The target is an HNH nuclease domain-containing protein from Bacteria, and the binder is an antibody Fv with a heavy and a light chain, each numbered sequentially from its first residue.

Target: MAFSEETIQQVWEKATPVAGNDPAVWRQDQCKAWIGRRFYGNRNSEYGWEIDHIVPVSKGGTDNLSNLRPLQWDNNASRQNDRLVCKITASGTHNTEK

Starting Fv: VH: QVQLQESGPGLVKPSETLSLTCTVSGGSVTGFRSVWGWIRQPPGKGLEWIGSINYSRYPSYNPSLKSRVTISVDTSKNQFSLKMNSMTAADTAVYYCARLSHRSSESLPDYAVIVFDYWGQGTLVTVSS VL: QSALTQPPSVSGAPGQRVAISCTGSSASISVENDVHWYQQLPRTAPKLLIYGNNQRPSGVPDRFSGSQSGTSASLVITGLQPEDEADYFCQSYDTSQRAFVFGTGTKVTVL

Folding the sequences together gives this model.
């Protein structure tokens, strides 16, 4: 069930680097929310992030890297009818609700 | 300054459900980025994280306890709560509520670590017939 | 079990140095998983003592220091004082379990 460390790293590398920030440590998800590499799977952090299946497994989506994206956990949880709803985005060095 | 206070019964019978409440003052339980946790300590023993709940009301639970633990928030009373089913003598402990906060560290200079920085006084719960 | 391993007790005379080890796994202590320390005085709640391996919150004396190497961490108390007699717990986040984990605890006795 859990993704390998290699897959987690590959999905992390799909997240958007931001100039002036170490891309090994800080990136942004598709909603431009800050995510931190060390906070993978940690919903106790505002920078926590998860691997989302672009096509859900319930609809035949696979674990191929092309079907995986990194999302801040509240952006992942806010998905509606397979549509990404960007609830969280960056404001300065913090995240905020849109 | 955030302050936390546990409340609930000090005695629970075996097989019954423990119900504890933590009252938060000096801050909001639903404040953006707020995370609230429960930790317990059996007498003379170490600390065990039970679970926590974030500002969007998504809980995280210790896998060893997950099957019998529920953490929830009551925004109208500015409280968060712990329910633990099927109590046994092994669950006798001091129960603490706590806040999780980000702190800076030298390896991640802005705010890369999460710590339990505010604790309630703790409440002893004894499981006895 | 997921607990971080600590010695059950250490002791020292006033003014001496004591060290407390904290041992985990690559999932719980690493360059990605910092170690924090809490002091628990008798009949009180734990108090944050060291965070991020080696950072002291305001009000913590500089005789307390921490370090991390490999899958282990250490808390060092120099100039040991009678008021340092307490239980000490390390804590980290275990990425494989997605859980906060505490050490088994160390009682420091001042002789």

Every structure and outcome here is computed, and no experiment has yet tested any of these effects.

The starting Fv serves as the first template. The first variant combines heavy Y111Q with light R98E. Heavy Y111, in CDR-H3, has no steady contact with the target, while light R98, in CDR-L3, packs against target G41. As a result of Y111Q + R98E, predicted affinity toward the target is lost, so the template stays as it is. Q111 still finds no steady partner and E98 only grazes G41, although heavy H102 gains a hydrogen bond to the backbone of target E46. The lost packing at G41 may contribute, but the two changes come together and the contacts do not settle which one matters.

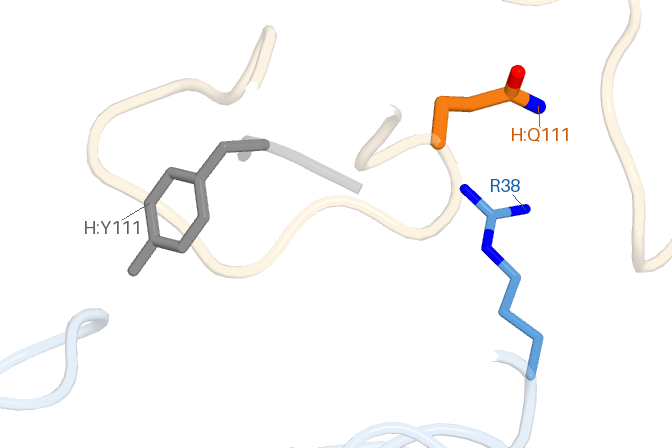
Close-up of heavy Y111Q near target R38, with the old side chain in gray, the new one in orange and the target in blue. Throughout, dashed lines are the polar contacts of just the one model drawn; the discussion ignores those that don't recur across predictions.

The next variant makes three changes in CDR-H2: heavy N54Q + Y55F + Y58W. In the template, N54 hydrogen-bonds to the backbone of target R43 and packs on W73, Y55 packs on W73 and hydrogen-bonds to D74, and Y58 packs on W73 and A77. The binder bearing all three is predicted to perform like the template, which is kept. Most of those contacts fade: Q54 sits loosely by S45 and E46, F55 has no steady contact, and W58 only brushes W73. Heavy R57, however, now packs on W73 and forms a salt bridge with D74. That new charge pair probably offsets some of what is lost.

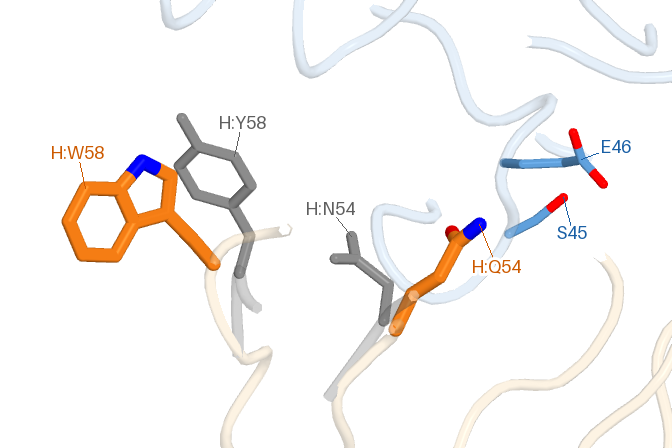
Close-up of heavy N54Q and Y58W, with target S45 and E46 drawn.

Now heavy R33N + S56T + A112L, one change in each heavy-chain CDR. R33 forms a salt bridge with target E46, packs on E46 and H94, and hydrogen-bonds to the backbone of N95. S56 packs on W73 and hydrogen-bonds to D74 and K87. A112 lies loosely near R38 and F39. Comment attached to this variant: it seems to hurt binding, by prediction, and the template stands. N33 keeps a hydrogen bond to E46 but not the salt bridge, and T56 keeps only W73. L112 does gain packing on W26 and Y47. Replacing a charged arginine with a shorter, neutral asparagine opposite an acid is a likely cost, though the other two changes cannot be cleared.

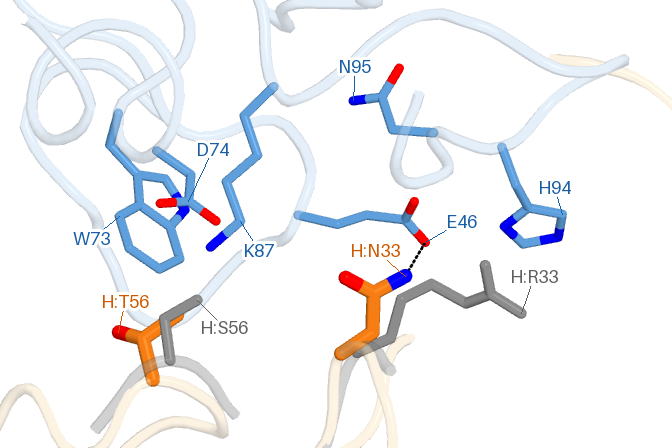
Close-up of heavy R33N and S56T, with target E46, W73, D74, K87, H94 and N95 drawn.

Next comes a single change in CDR-H3, heavy H102E. H102 hydrogen-bonds to target S45 and packs on it. Once H102E is made, the modelled interaction with the target is strengthened, and this variant becomes the new template. E102 keeps both contacts with S45, adds packing on Y47, and hydrogen-bonds to the backbone of E46. It does this even with the like-charged side chain of E46 close by, and even though light D34 loses its salt bridge with R38. The extra polar contacts plausibly outweigh the repulsion.

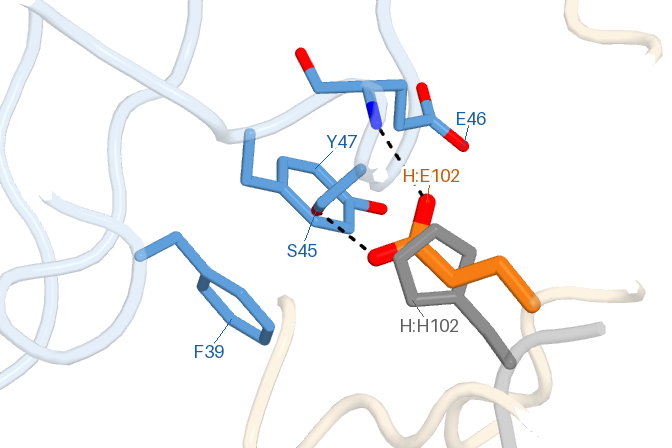
Close-up of heavy H102E, with target F39, S45, E46 and Y47 drawn.

With E102 in place, the next change is heavy D110S, also in CDR-H3. D110 comes only loosely near target W26. D110S leaves an equally good binder, as far as the model can tell, and the template does not move. S110 has the same slight contact with W26. A residue that does so little at the interface probably has little to lose when its charge is removed.

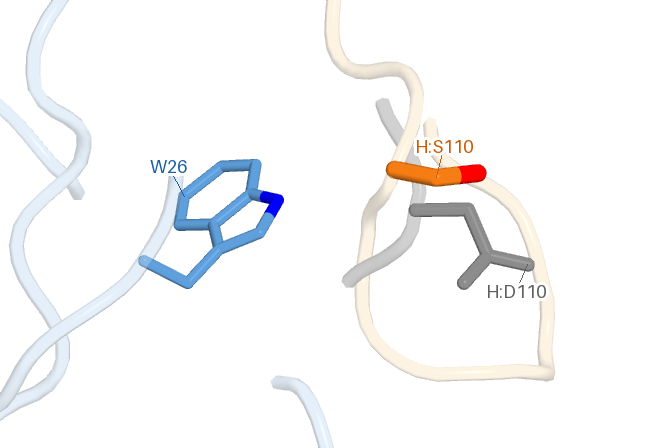
Close-up of heavy D110S beside target W26.

The following variant pairs heavy F32W, in CDR-H1, with heavy S52N, in CDR-H2. F32 packs on a strip of the target made of I88, N95, T96 and E97, and S52 hydrogen-bonds to N44. As a result of F32W + S52N, predicted affinity is lost by a wide margin, and the template is retained. The model no longer settles on a reliable placement for the complex, so there are no new contacts to read. Both replacements are bulkier than the originals and may not fit, but the pair cannot be separated.

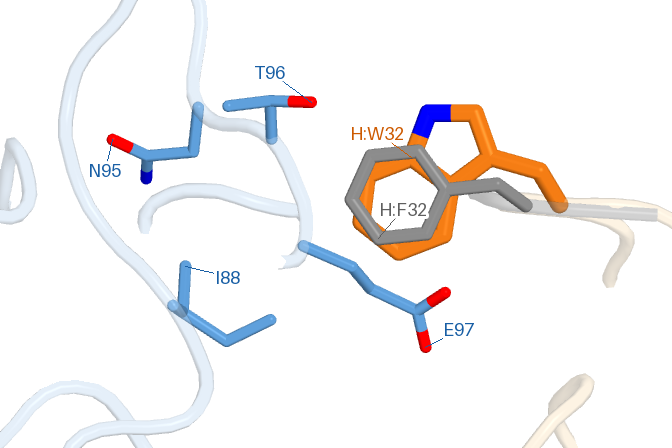
Close-up of heavy F32W, with target I88, N95, T96 and E97 drawn.

Heavy N54D is a small change on paper: an amide becomes an acid of nearly the same size. N54 hydrogen-bonds to the backbone of target R43 and packs on W73. The binder bearing N54D is predicted to fall far below the template, which stays. Again no trustworthy arrangement of the complex emerges. Since size hardly changes, the new negative charge is the likely culprit; the neutral N54Q, tested earlier alongside two other changes, was tolerated.

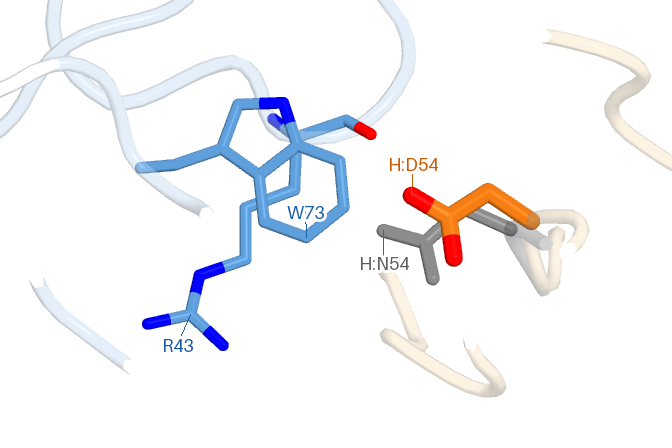
Close-up of heavy N54D, with target R43 and W73 drawn.

Back at position 102, the variant is heavy E102V. In the template, E102 hydrogen-bonds to S45 and to the backbone of E46, and packs on S45 and Y47. Comment attached to E102V: it seems to hurt binding badly, by prediction, and E102 remains. V102 only skims S45 and Y47. Other contacts do appear, with A112 packing on W26, I114 on F39, and light D34 pairing with R38, but they do not make up the difference. Valine's side chain cannot hydrogen-bond, which probably explains much of the loss.

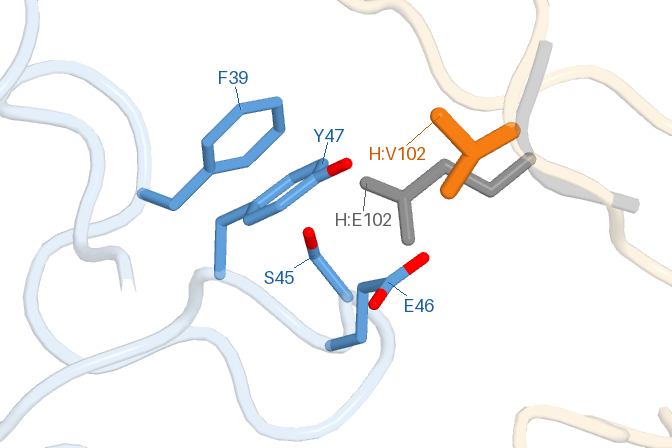
Close-up of heavy E102V, with target F39, S45, E46 and Y47 drawn.

Heavy L100Y comes next, at a CDR-H3 leucine that packs on target N44. Once L100Y is made, the predicted interaction is severely undermined, and the template keeps its leucine. The contacts do not explain why: Y100 still packs on N44, L108 gains packing on W26, and light D34 regains its salt bridge with R38. The larger, more polar ring may disturb the loop in a way this contact list does not show.

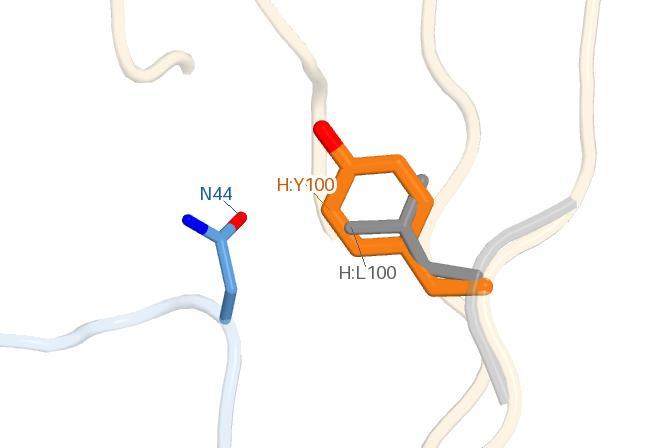
Close-up of heavy L100Y beside target N44.

The next variant joins heavy S56R, in CDR-H2, to the D110S change already seen. S56 packs on W73 and hydrogen-bonds to D74 and K87; D110 is only loosely near W26. S56R + D110S leaves a stronger binder, by prediction, and both changes enter the template. R56 packs on W73 and D74 and forms salt bridges with D74 and E97, while S110 stays as marginal as before. Because D110S alone made no clear difference on this same template, the gain points to S56R, where a positive charge meets two acids.

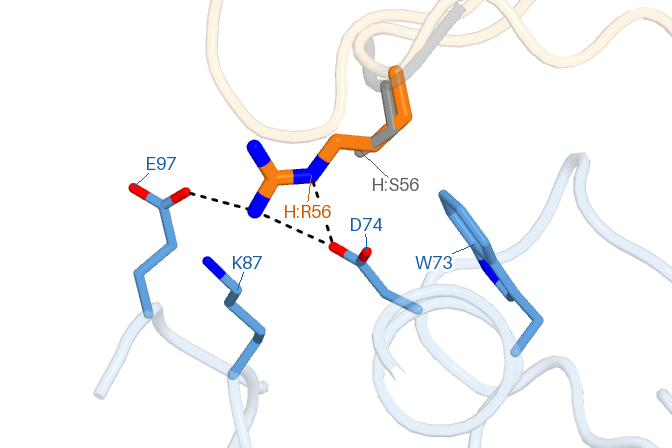
Close-up of heavy S56R, with target W73, D74, K87 and E97 drawn.

Light Q55K, in CDR-L2, sits at a position with no steady contact with the target. As a result of Q55K, predicted affinity is neither gained nor lost, and the template is unchanged. K55 touches nothing steadily either, so an added charge here seems to have no partner to help or offend.

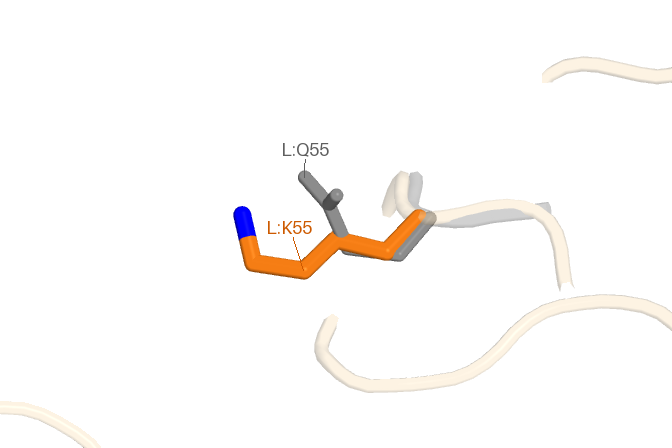
Close-up of light Q55K, where no target residue is close enough to be drawn.

Three scattered changes follow: heavy R103L in CDR-H3, light S30G in CDR-L1 and light R98N in CDR-L3. R103 and S30 have no steady contact with the target, and R98 now packs on Y40. The binder bearing all three is predicted to outperform the template and replaces it. L103 and G30 still make no steady contact, and N98 lies only loosely by Y40, G41 and N42. Light E32 gains packing on R38, while heavy L108 loses W34. These contacts do not account for the gain, nor can it be assigned to any one change.

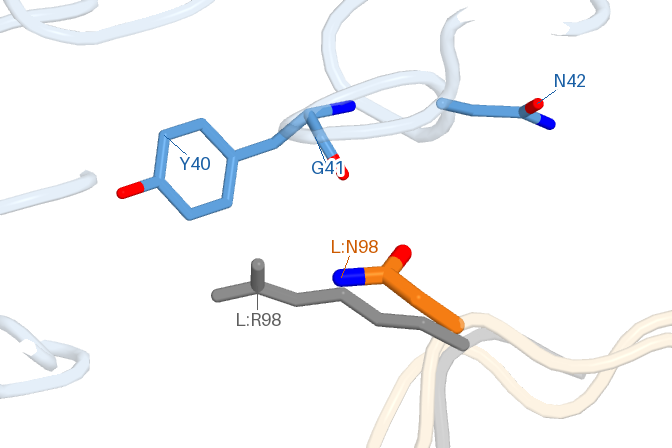
Close-up of light R98N, with target Y40, G41 and N42 drawn.

Now heavy L100R + S104A + S110G, all in CDR-H3. In the current template all three residues are marginal: L100 near N44, S104 near Y47 and H94, S110 near W26. Comment attached to this variant: it seems to hurt binding severely, by prediction, and none of it is kept. R100 actually gains packing on N44 and a hydrogen bond to its backbone, and the backbone of G110 hydrogen-bonds to W26. Meanwhile V35 and S52 lose their contacts with N44. An arginine crowding N44 may displace them, but the three changes remain entangled.

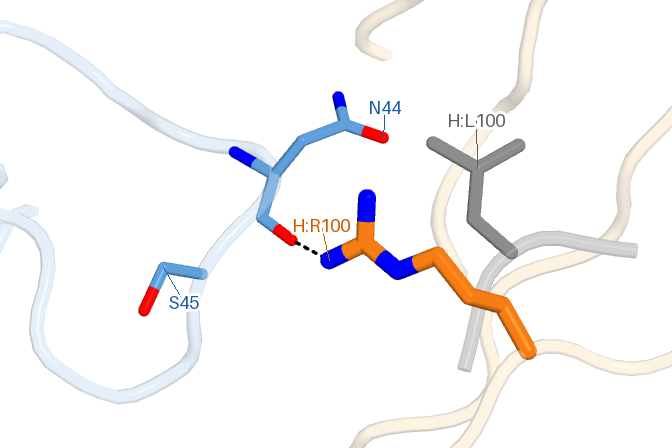
Close-up of heavy L100R, with target N44 and S45 drawn.

The next variant is heavy E102Y + S110D with light F100L. E102 holds S45, Y47 and the backbone of E46; S110 barely meets W26; light F100, in CDR-L3, packs on N44. Once these are made, the modelled interaction is greatly undermined, and the template stands. Y102 packs on S45 and E46 and hydrogen-bonds to the backbones of N44 and E46, but loses the hydrogen bond to S45 and the packing on Y47. D110 and L100 have no steady contact, and S52 loses its hydrogen bond to N44. Losing the aromatic packing on N44 may add to the damage, though no single change can be blamed.

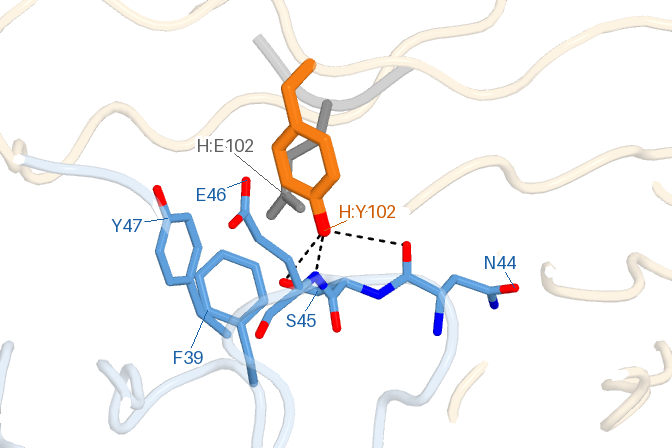
Close-up of heavy E102Y, with target F39, N44, S45, E46 and Y47 drawn.

Another variant takes heavy S104T + P109L, in CDR-H3, with light D34N, in CDR-L1. S104 lies loosely near Y47 and H94, P109 packs on W26 and W34 with a backbone hydrogen bond to W26, and D34 has no steady contact. S104T + P109L + D34N leaves a stronger binder, by prediction, and all three are carried forward. T104 hydrogen-bonds to Y47 and packs on Y47, T93 and H94. L109 keeps P109's contacts and adds Y47 and T93, while N34 remains without a steady partner. The added nonpolar surface on both heavy residues probably helps, though the shares cannot be divided.

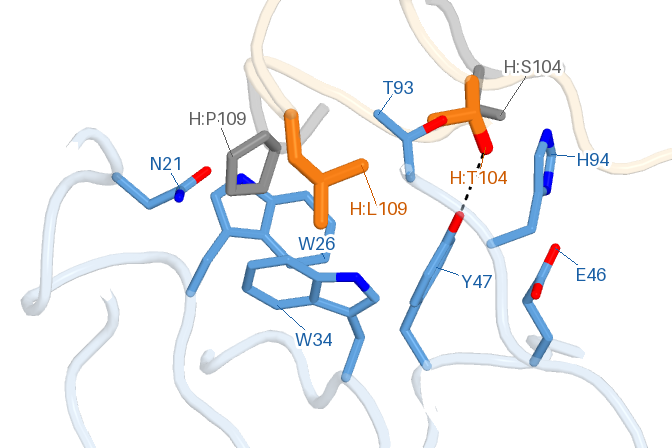
Close-up of heavy S104T and P109L, with target N21, W26, W34, E46, Y47, T93 and H94 drawn.

This last template is the best design overall, predicted to be far better than the starting Fv. It carries heavy S56R, H102E, R103L, S104T, P109L and D110S, with light S30G, D34N and R98N.

Final Fv: VH: QVQLQESGPGLVKPSETLSLTCTVSGGSVTGFRSVWGWIRQPPGKGLEWIGSINYRRYPSYNPSLKSRVTISVDTSKNQFSLKMNSMTAADTAVYYCARLSELTSESLLSYAVIVFDYWGQGTLVTVSS VL: QSALTQPPSVSGAPGQRVAISCTGSSASIGVENNVHWYQQLPRTAPKLLIYGNNQRPSGVPDRFSGSQSGTSASLVITGLQPEDEADYFCQSYDTSQNAFVFGTGTKVTVL

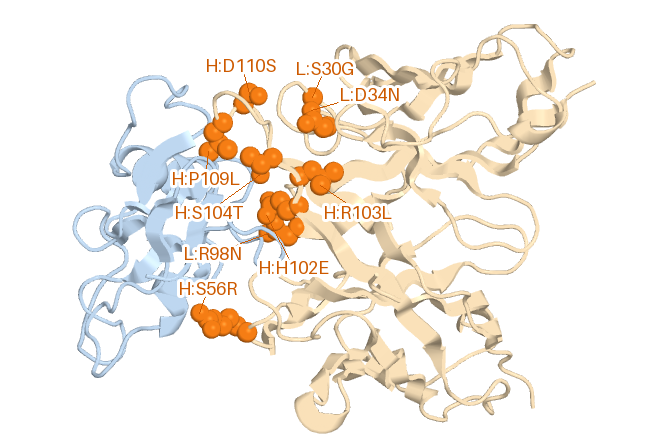
The whole final complex, with the target in pale blue, the binder in pale orange and the side chains that differ from the start shown as orange spheres.

For this target, the predictions favor a binder whose heavy chain does most of the work. Position 102 wants a side chain that can hydrogen-bond to S45 and the backbone of E46: glutamate is favored over histidine, and valine is strongly disfavored. Position 56 favors arginine, whose positive charge can meet D74 and E97. Position 54 favors a neutral amide beside W73 and R43, and an acid there is best avoided. Keeping F32 against I88 and N95 to E97, and R33 against E46, looks prudent, though their replacements were tested only in company. Leucine at 100 also looks worth keeping, since tyrosine alone is strongly disfavored and arginine fares badly in a combination. Around W26, W34, Y47 and T93, threonine at 104 and leucine at 109 appear together in a favored variant, so nonpolar contact there is a reasonable aim. On the light chain, F100 against N44 is the aromatic to leave alone, with the same doubt about combined changes. Positions without steady contact, such as light 55, offer little by themselves.